# Mutating a minibinder against a Campylobacter DUF3168 protein

The starting design was a helical minibinder of 72 residues, set against a DUF3168 domain-containing protein from Campylobacter. All structures and binding effects described here were computed, not measured.

Target sequence: MKTLKDAYLALKKIVPNSIDISNASPQGGVYLLFKGLNQININVDLVSFIILIQAKSLNDDNFSALSLVDSIRREFIKHDFLLADTGDISAQFKGFNGMLYSYEMSVSFKIFRDDI

Starting binder sequence: SERREEITRIILEILAAAVQAEDLDLFETLAAVKARIPVRDKEERQFVADVLQRGYNRAEDELERRRRERAA

Here is the predicted structure of the unmutated complex.
């Protein structure tokens, strides 16, 4: 992967049910956020994304917070060679707004720029 | 090390076959590498991941170069 777009498209394949946050629903969903980029070596960047999970329930169905986190975590494990570090797969509770529970998962990729 | 050289050889063979077939896909390549290379620890996983990513980028460039040459 050479670009931020390459990393984003790879993440979309790992989390295919994710949507652009500009299309956020009152019913919840799974959203991708660009967290940042850090150069870690000559022509190597660490690119980080946040997966925002919003659900109406903790454990009622396949769209509950626990079901979504488990499903996404399994996809990360399945594609671990794409990820910069899979040792610290985590999900953090971010809040409840009276309707939706919010959790964040983090993922990072290395991009290898072909710059000399 | 001999182990790392073997890992590199296997990854390059998989990528060379995909380039020859003009059927290069990142996720298919990842699945093929994972099936052939049982990693022993976290350091080896990161080595495999880095070799795969660098090799895949070079394979994409080679296919793009071939496509441009045919169009000229």
């Amino acid at each position: 992967m050479k670009t931020l777009k390459d990393a984003y498209l790879a993440l979309k394949k790992i989390v295919p049910n994710s949507i652009d946050i500009s299309n956020a629903s009152p019913q919840g969903g799974v959203y991708l956020l660009f967290k940042g980029l850090n150069q870690i070596n000559i022509n190597v960047d660490l690119v980080s994304f946040i997966i925002l999970i919003q659900a109406k329930s903790l454990n009622d169905d396949n769209f509950s917070a626990l079901s979504l986190v488990d499903s996404i975590r399994r996809e990360f494990i399945k594609h671990d060679f794409l990820l910069a570090d899979t040792g610290d797969i985590s999900a953090q509770f971010k809040g409840f707004n009276g309707m939706l529970y919010s959790y964040e998962m983090s993922v990072s990729f290395k991009i290898f720029r072909d710059d000399i | 090390s001999e182990r790392r050289e073997e890992i590199t050889r296997i990854i390059l063979e998989i990528l060379a076959a995909a380039v020859q077939a003009e059927d290069l896909d990142l996720f298919e390549t990842l699945a093929a590498v994972k099936a052939r290379i049982p990693v022993r620890d976290k350091e080896e996983r990161q080595f495999v991941a880095d070799v795969l990513q660098r090799g895949y980028n070079r394979a994409e460039d080679e296919l793009e170069r071939r496509r441009r040459e045919r169009a000229a």

The binder's second and third helices, with the loop between them, gathered around the target's F81. The second helix also reached the target's K13 and L82, while the third ran past K110 and F112 to M1 and K2. Each candidate applied its mutations to the running best binder.

## A to F at position 49, Q to V at position 53

Binder A49 rested on target F81, while binder Q53 touched target F112 and hydrogen-bonded to M1's backbone. Predicted association was strongly disfavored relative to the running best. F49 reached further, to the target's L82, K110 and F112, but V53 lost the hydrogen bond. Crowding or that lost bond may have outweighed the added contact.

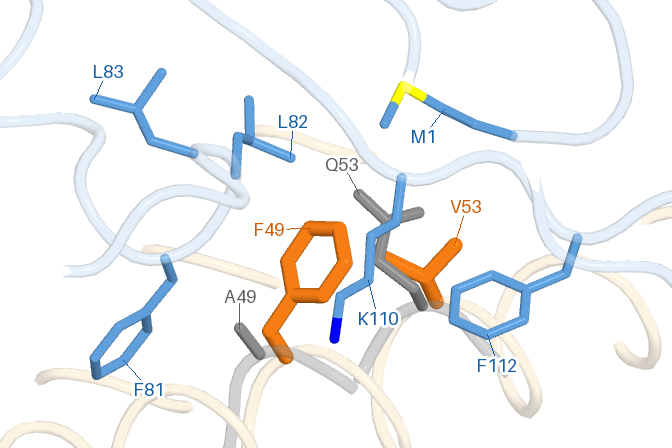
Positions 49 (A to F) and 53 (Q to V) near target M1, F81 and F112, with old side chains gray, new ones orange and target residues blue. Here and below, any dashes link polar atoms that lie close in one sampled model; some don't hold up in repeat predictions, and the text doesn't count them.

## D to E at position 25, N to Q at position 57

Binder D25 formed a salt bridge with target K13, and binder N57 hydrogen-bonded to the target backbone at M1 and F112. Introducing these mutations was predicted to lower binding sharply. No reliable docked arrangement emerged, leaving open why these slightly longer side chains fared so poorly.

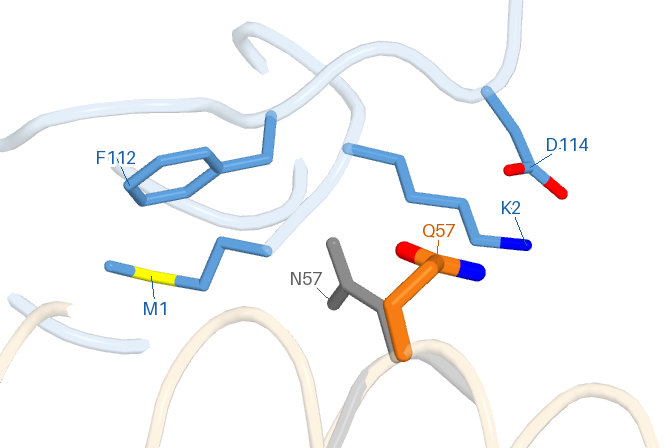
N to Q at position 57, overlaid on the earlier pose, near target M1, K2 and F112.

## R to N at position 45, D to Q at position 50

Binder R45 hydrogen-bonded to the target backbone at D80, L83 and A84, and binder D50 paired with target K110. The modelled grip was greatly loosened. N45 and Q50 kept only packing, against target F81 and F112 respectively, probably because asparagine lacked the reach and glutamine the charge.

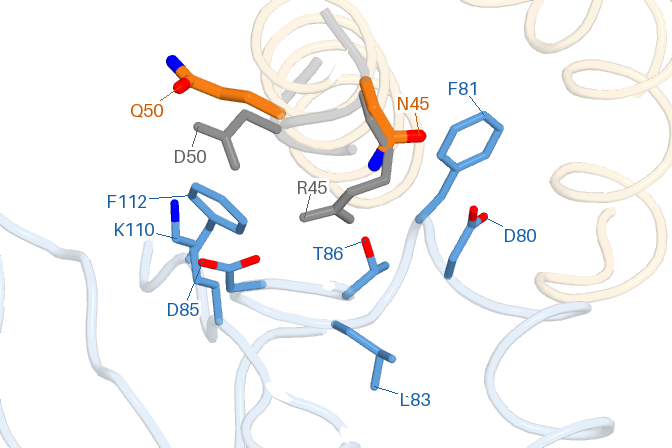
Positions 45 (R to N) and 50 (D to Q) near target D80, F81 and K110.

## V to I at position 33, K to E at position 34

Both binder residues touched target F81, and K34 also bound the target's D80 and the backbone of I77 and K78. The predicted consequence was much weaker binding. I33 lost steady contact, and E34 merely grazed target K78 and F81. A negative charge plausibly clashed with a site rich in oxygens.

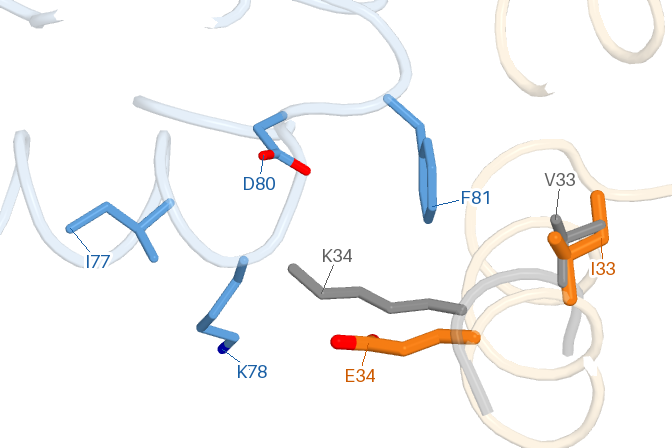
Positions 33 (V to I) and 34 (K to E) near target I77, K78, D80 and F81.

## F to L at position 27, D to R at position 61

Binder F27 covered the target's A10, K13, I14, H79 and L82. Binder D61 paired with target K2 but lay near the like-charged D114. Computed binding was essentially unchanged, and the running best stayed. L27 covered less, while R61 paired with D114 and faced K2, apparently trading one attraction and repulsion for another.

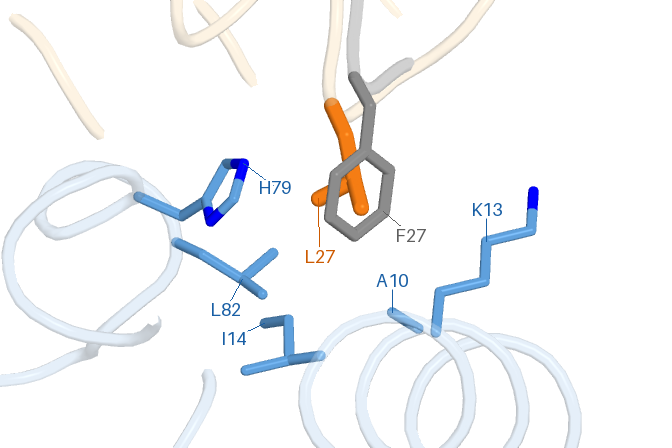
F to L at position 27 near target K13, I14 and H79.

## F to Y at position 27, R to A at position 45

Binder F27 lay on the patch around target K13, and binder R45 held the target backbone. Predicted association was disfavored relative to the running best. Y27 missed target A10 and I14, A45 touched only target T86, and the salt bridge to K13 disappeared. Alanine's inability to replace arginine's hydrogen bonds likely contributed.

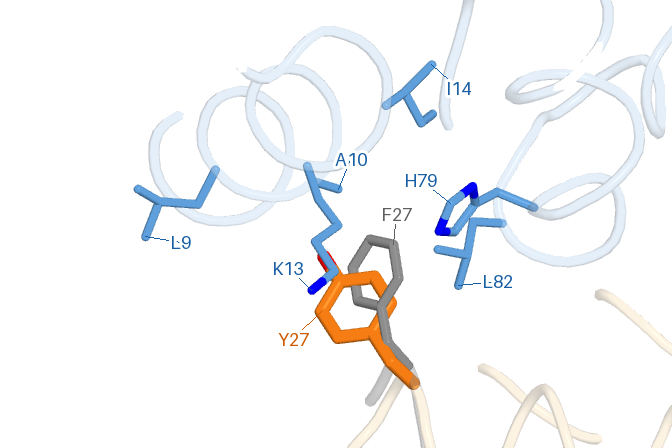
F to Y at position 27 near target K13, H79 and L82.

## V to L at position 39, R to K at position 45

Both binder residues leaned on target F81, with R45 also bonding to nearby backbone. These mutations were expected to lower binding. Both replacements still touched F81, but K45 exchanged the backbone bonds for one to target T86. Positive charge alone seemed a poor substitute for arginine's broad hydrogen-bonding tip.

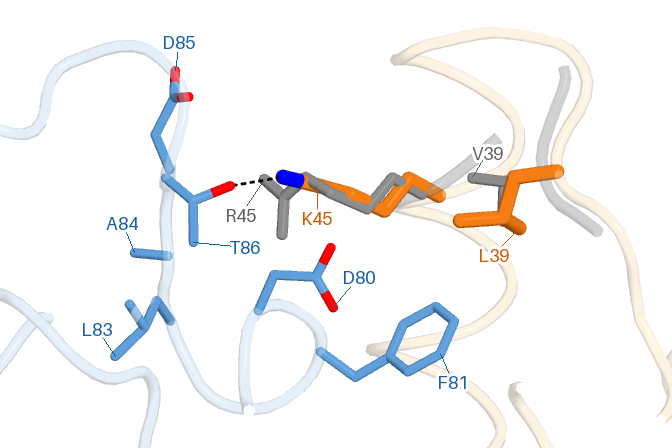
Positions 39 (V to L) and 45 (R to K) near target F81 and T86.

## L to H at position 30, R to Y at position 45

Binder L30 sat against target F81 and L82, and binder R45 bonded to the neighboring backbone. The modelled grip was loosened. H30 kept its partners and Y45 still bonded to target D80 and L83, but the A84 bond and K13 salt bridge went. Polar histidine may also have suited the greasy patch poorly.

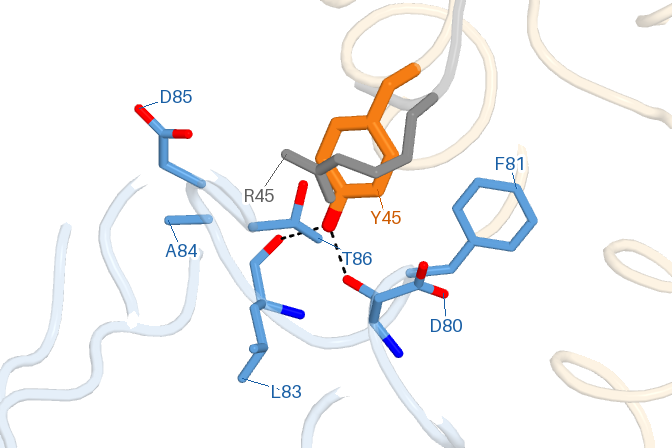
R to Y at position 45 near target D80, L83 and A84.

## K to T at position 42, N to V at position 57

Binder K42 only brushed target D85, whereas binder N57 bonded to the target backbone at M1 and F112. The predicted consequence was weakened binding. T42 made no lasting contact, and V57 touched target M1 and K2 without hydrogen bonds. Losing the amide was a likely cost.

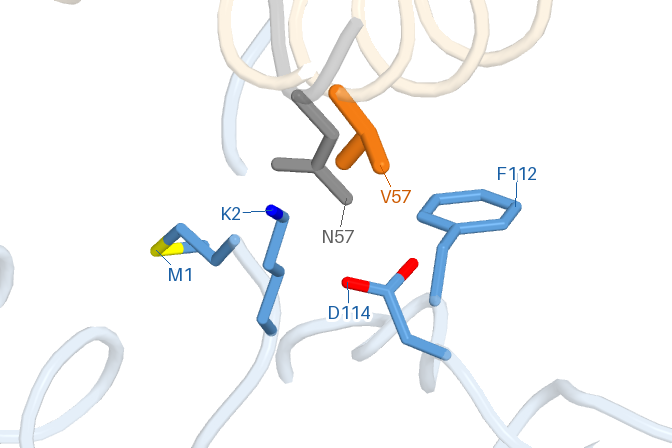
N to V at position 57 near target M1, K2 and F112.

## L to F at position 26, D to R at position 61

Binder L26 touched target M1 and L82, and binder D61 paired with target K2. Computed binding declined steeply. F26 kept only L82, and R61 faced K2 without pairing with D114 this time. Several neighboring contacts also vanished, suggesting that the bulky ring had disturbed the fit.

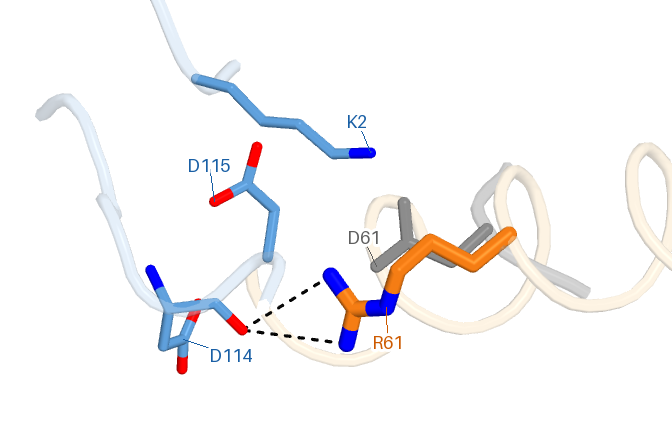
D to R at position 61 near target K2 and D114.

## F to L at position 27, L to M at position 30

Binder F27 spanned the patch from target K13 to L82, and binder L30 met target F81 and L82. Predicted association was favored over the running best, so both mutations were carried forward. L27 touched only K13, M30 kept both partners, and binder R45 gained target T86. The contacts did not explain the gain, though flexible methionine may have fitted better.

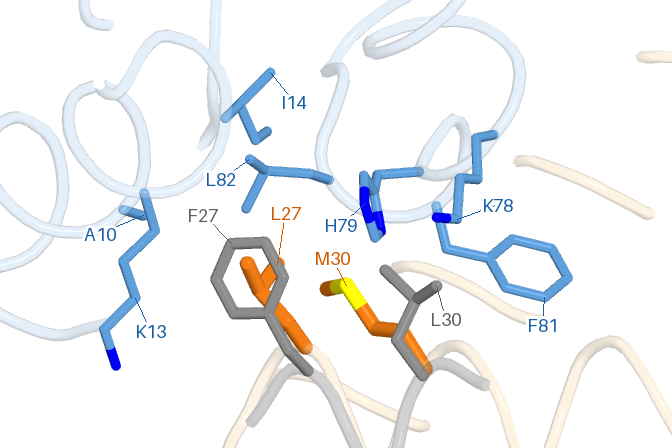
Positions 27 (F to L) and 30 (L to M) near target K13, F81 and L82.

## K to E at position 42, L to I at position 52

Neither binder residue had steady target contact in the running best. These mutations were predicted to raise binding, and both were carried forward. E42 hydrogen-bonded to target T86 through its backbone and side chain, despite the like-charged D85 nearby, and I52 joined the cluster around target F81. Either new attachment could have helped.

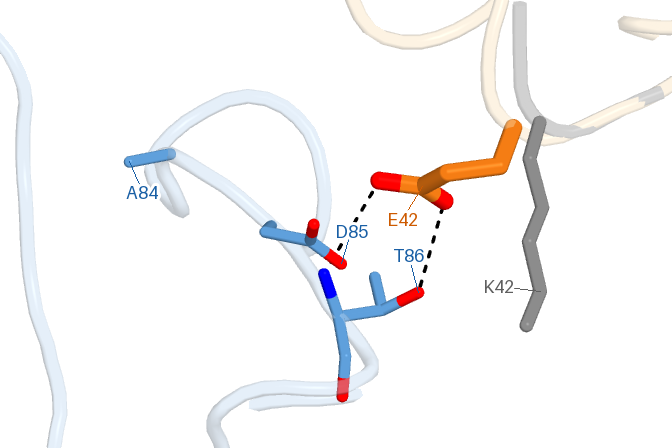
K to E at position 42 near target D85 and T86.

## D to P at position 25, L to R at position 26

Binder D25 paired with target K13, and binder L26 rested on target M1. The modelled grip was drastically loosened. With no dependable pose, the cause stayed uncertain, although the pair removed a negative charge and added a positive one near the target's lysine.

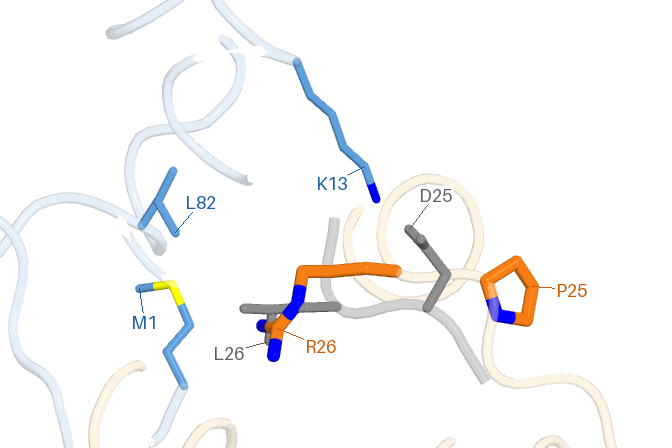
Positions 25 (D to P) and 26 (L to R), overlaid on the earlier pose, near target M1 and K13.

## E to R at position 42, V to T at position 48

Binder E42 bonded to target T86, and binder V48 touched target F81. The predicted consequence was weakened binding. R42 paired with target D85 but gave up T86, while T48 placed a polar group by F81. The new salt bridge apparently could not offset these changes.

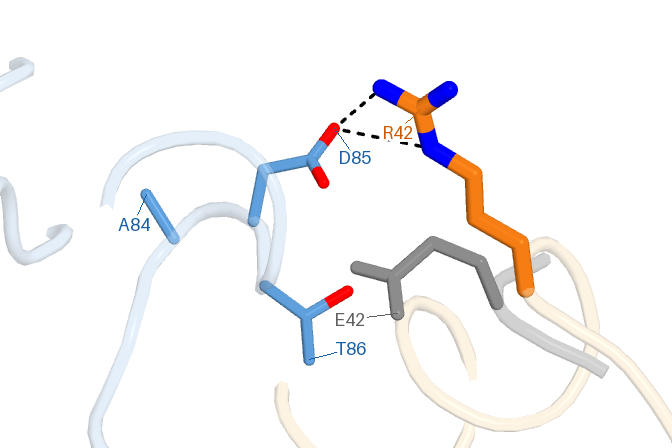
E to R at position 42 near target D85 and T86.

## L to V at position 26, E to K at position 42

Binder L26 met target M1, and binder E42 held target T86. Computed binding declined. V26 still reached M1, but K42 only skimmed T86, probably because lysine cannot accept hydrogen bonds as glutamate does.

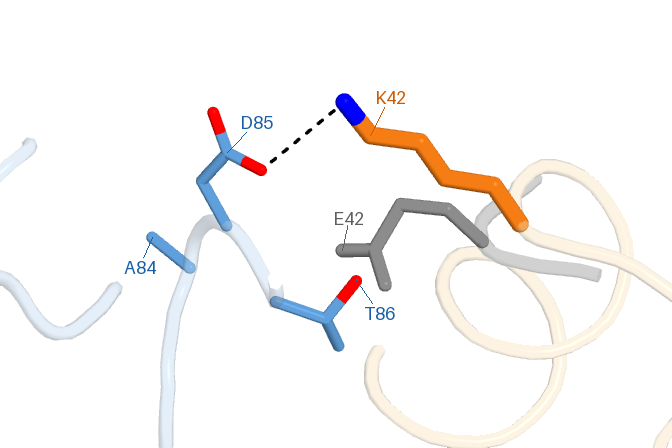
E to K at position 42 near target D85 and T86.

## K to H at position 34, N to P at position 57

Binder K34 bound the target's I77, K78 and D80, and binder N57 bonded to target M1 and F112. Predicted association was heavily disfavored relative to the running best. No trustworthy pose was found. Histidine may have been too short, and proline could have distorted the third helix.

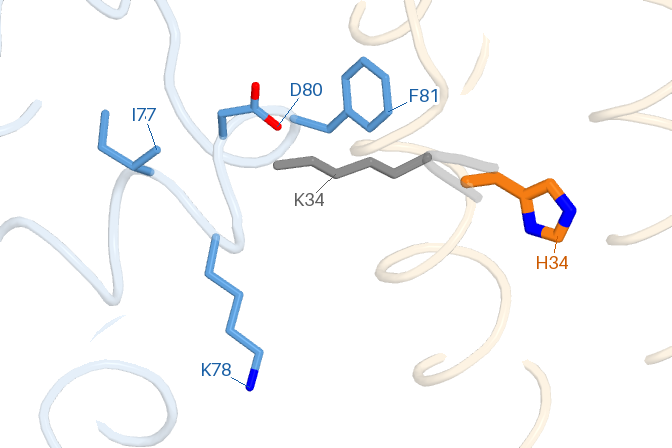
K to H at position 34, overlaid on the earlier pose, near target I77, K78 and D80.

## L to W at position 26, A to E at position 49

Binder L26 touched target M1, and binder A49 touched target F81. These mutations were expected to lower binding greatly. W26 added target L82, while E49 left F81 to pair with target K110, and binder E42 lost its bond to target T86's backbone. As with phenylalanine at these positions, bulk may have been the problem.

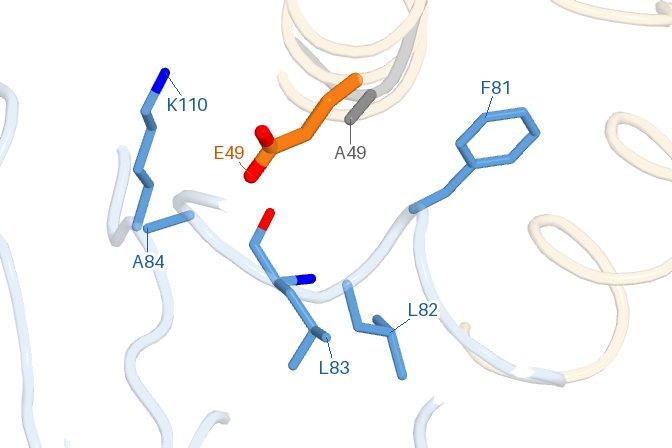
A to E at position 49 near target F81 and K110.

## E to T at position 42, D to L at position 50

Binder E42 bonded to target T86, and binder D50 paired with target K110. The modelled grip was much loosened. T42 lost steady contact and L50 kept only target F112, suggesting that one or both carboxylates mattered.

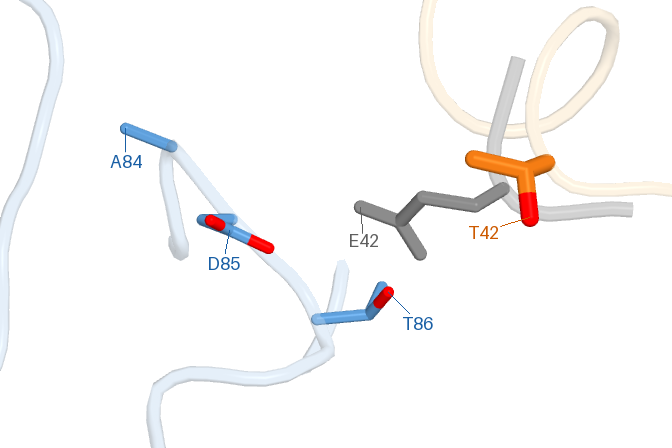
E to T at position 42 near target D85 and T86.

## E to V at position 42, R to Q at position 45

Binder E42 and R45 together hydrogen-bonded to the target stretch from D80 to T86. The predicted consequence was weakened binding. V42 fell out of contact and Q45 merely rested on target F81 and T86, so the lost hydrogen bonds were the likely cause.

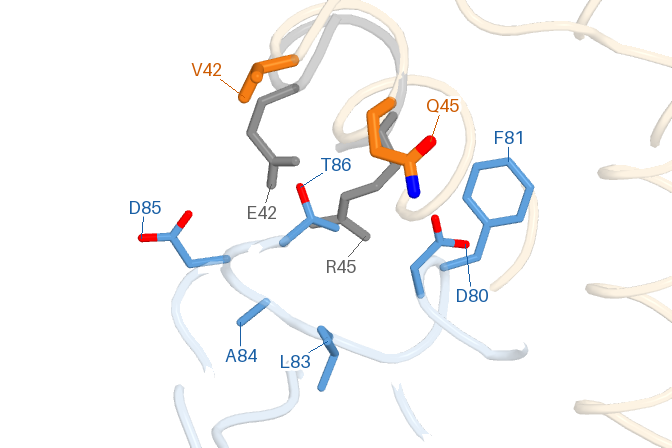
Positions 42 (E to V) and 45 (R to Q) near target D80, F81 and T86.

## The resulting design

The best design carried F to L at position 27, L to M at position 30, K to E at position 42 and L to I at position 52. Its interface was modelled with confidence, and it was predicted to bind far better than the start.

Final binder sequence: SERREEITRIILEILAAAVQAEDLDLLETMAAVKARIPVRDEEERQFVADVIQRGYNRAEDELERRRRERAA

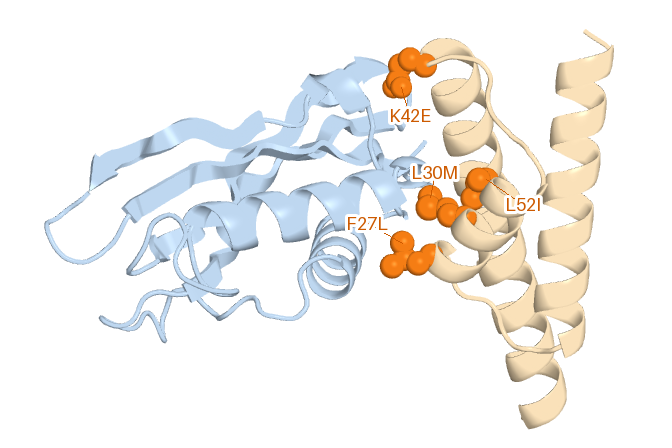
The whole final complex, with the target pale blue, the binder pale orange and side chains differing from the start as orange spheres.

## What the predictions favor

Because mutations came in pairs, individual preferences remained inferences. The predictions favored surrounding target F81 with nonpolar binder side chains: M30, V33, V39, V48, I52 and a small A49. Leucines at binder positions 26 and 27 covered the target's M1, K13 and L82.

Around that core, they favored hydrogen bonds to the target backbone from binder K34, R45, Q53 and N57, and from E42 to target T86. Binder D25, D50 and D61 supplied negative charges for the target's K13, K110 and K2.

The predictions argued against bulk at binder positions 26 and 49, prolines at 25 and 57, removal of the charge at 50, and every replacement tried at 34, 45 and 57. Extra contacts or a new salt bridge did not by themselves bring better predicted binding.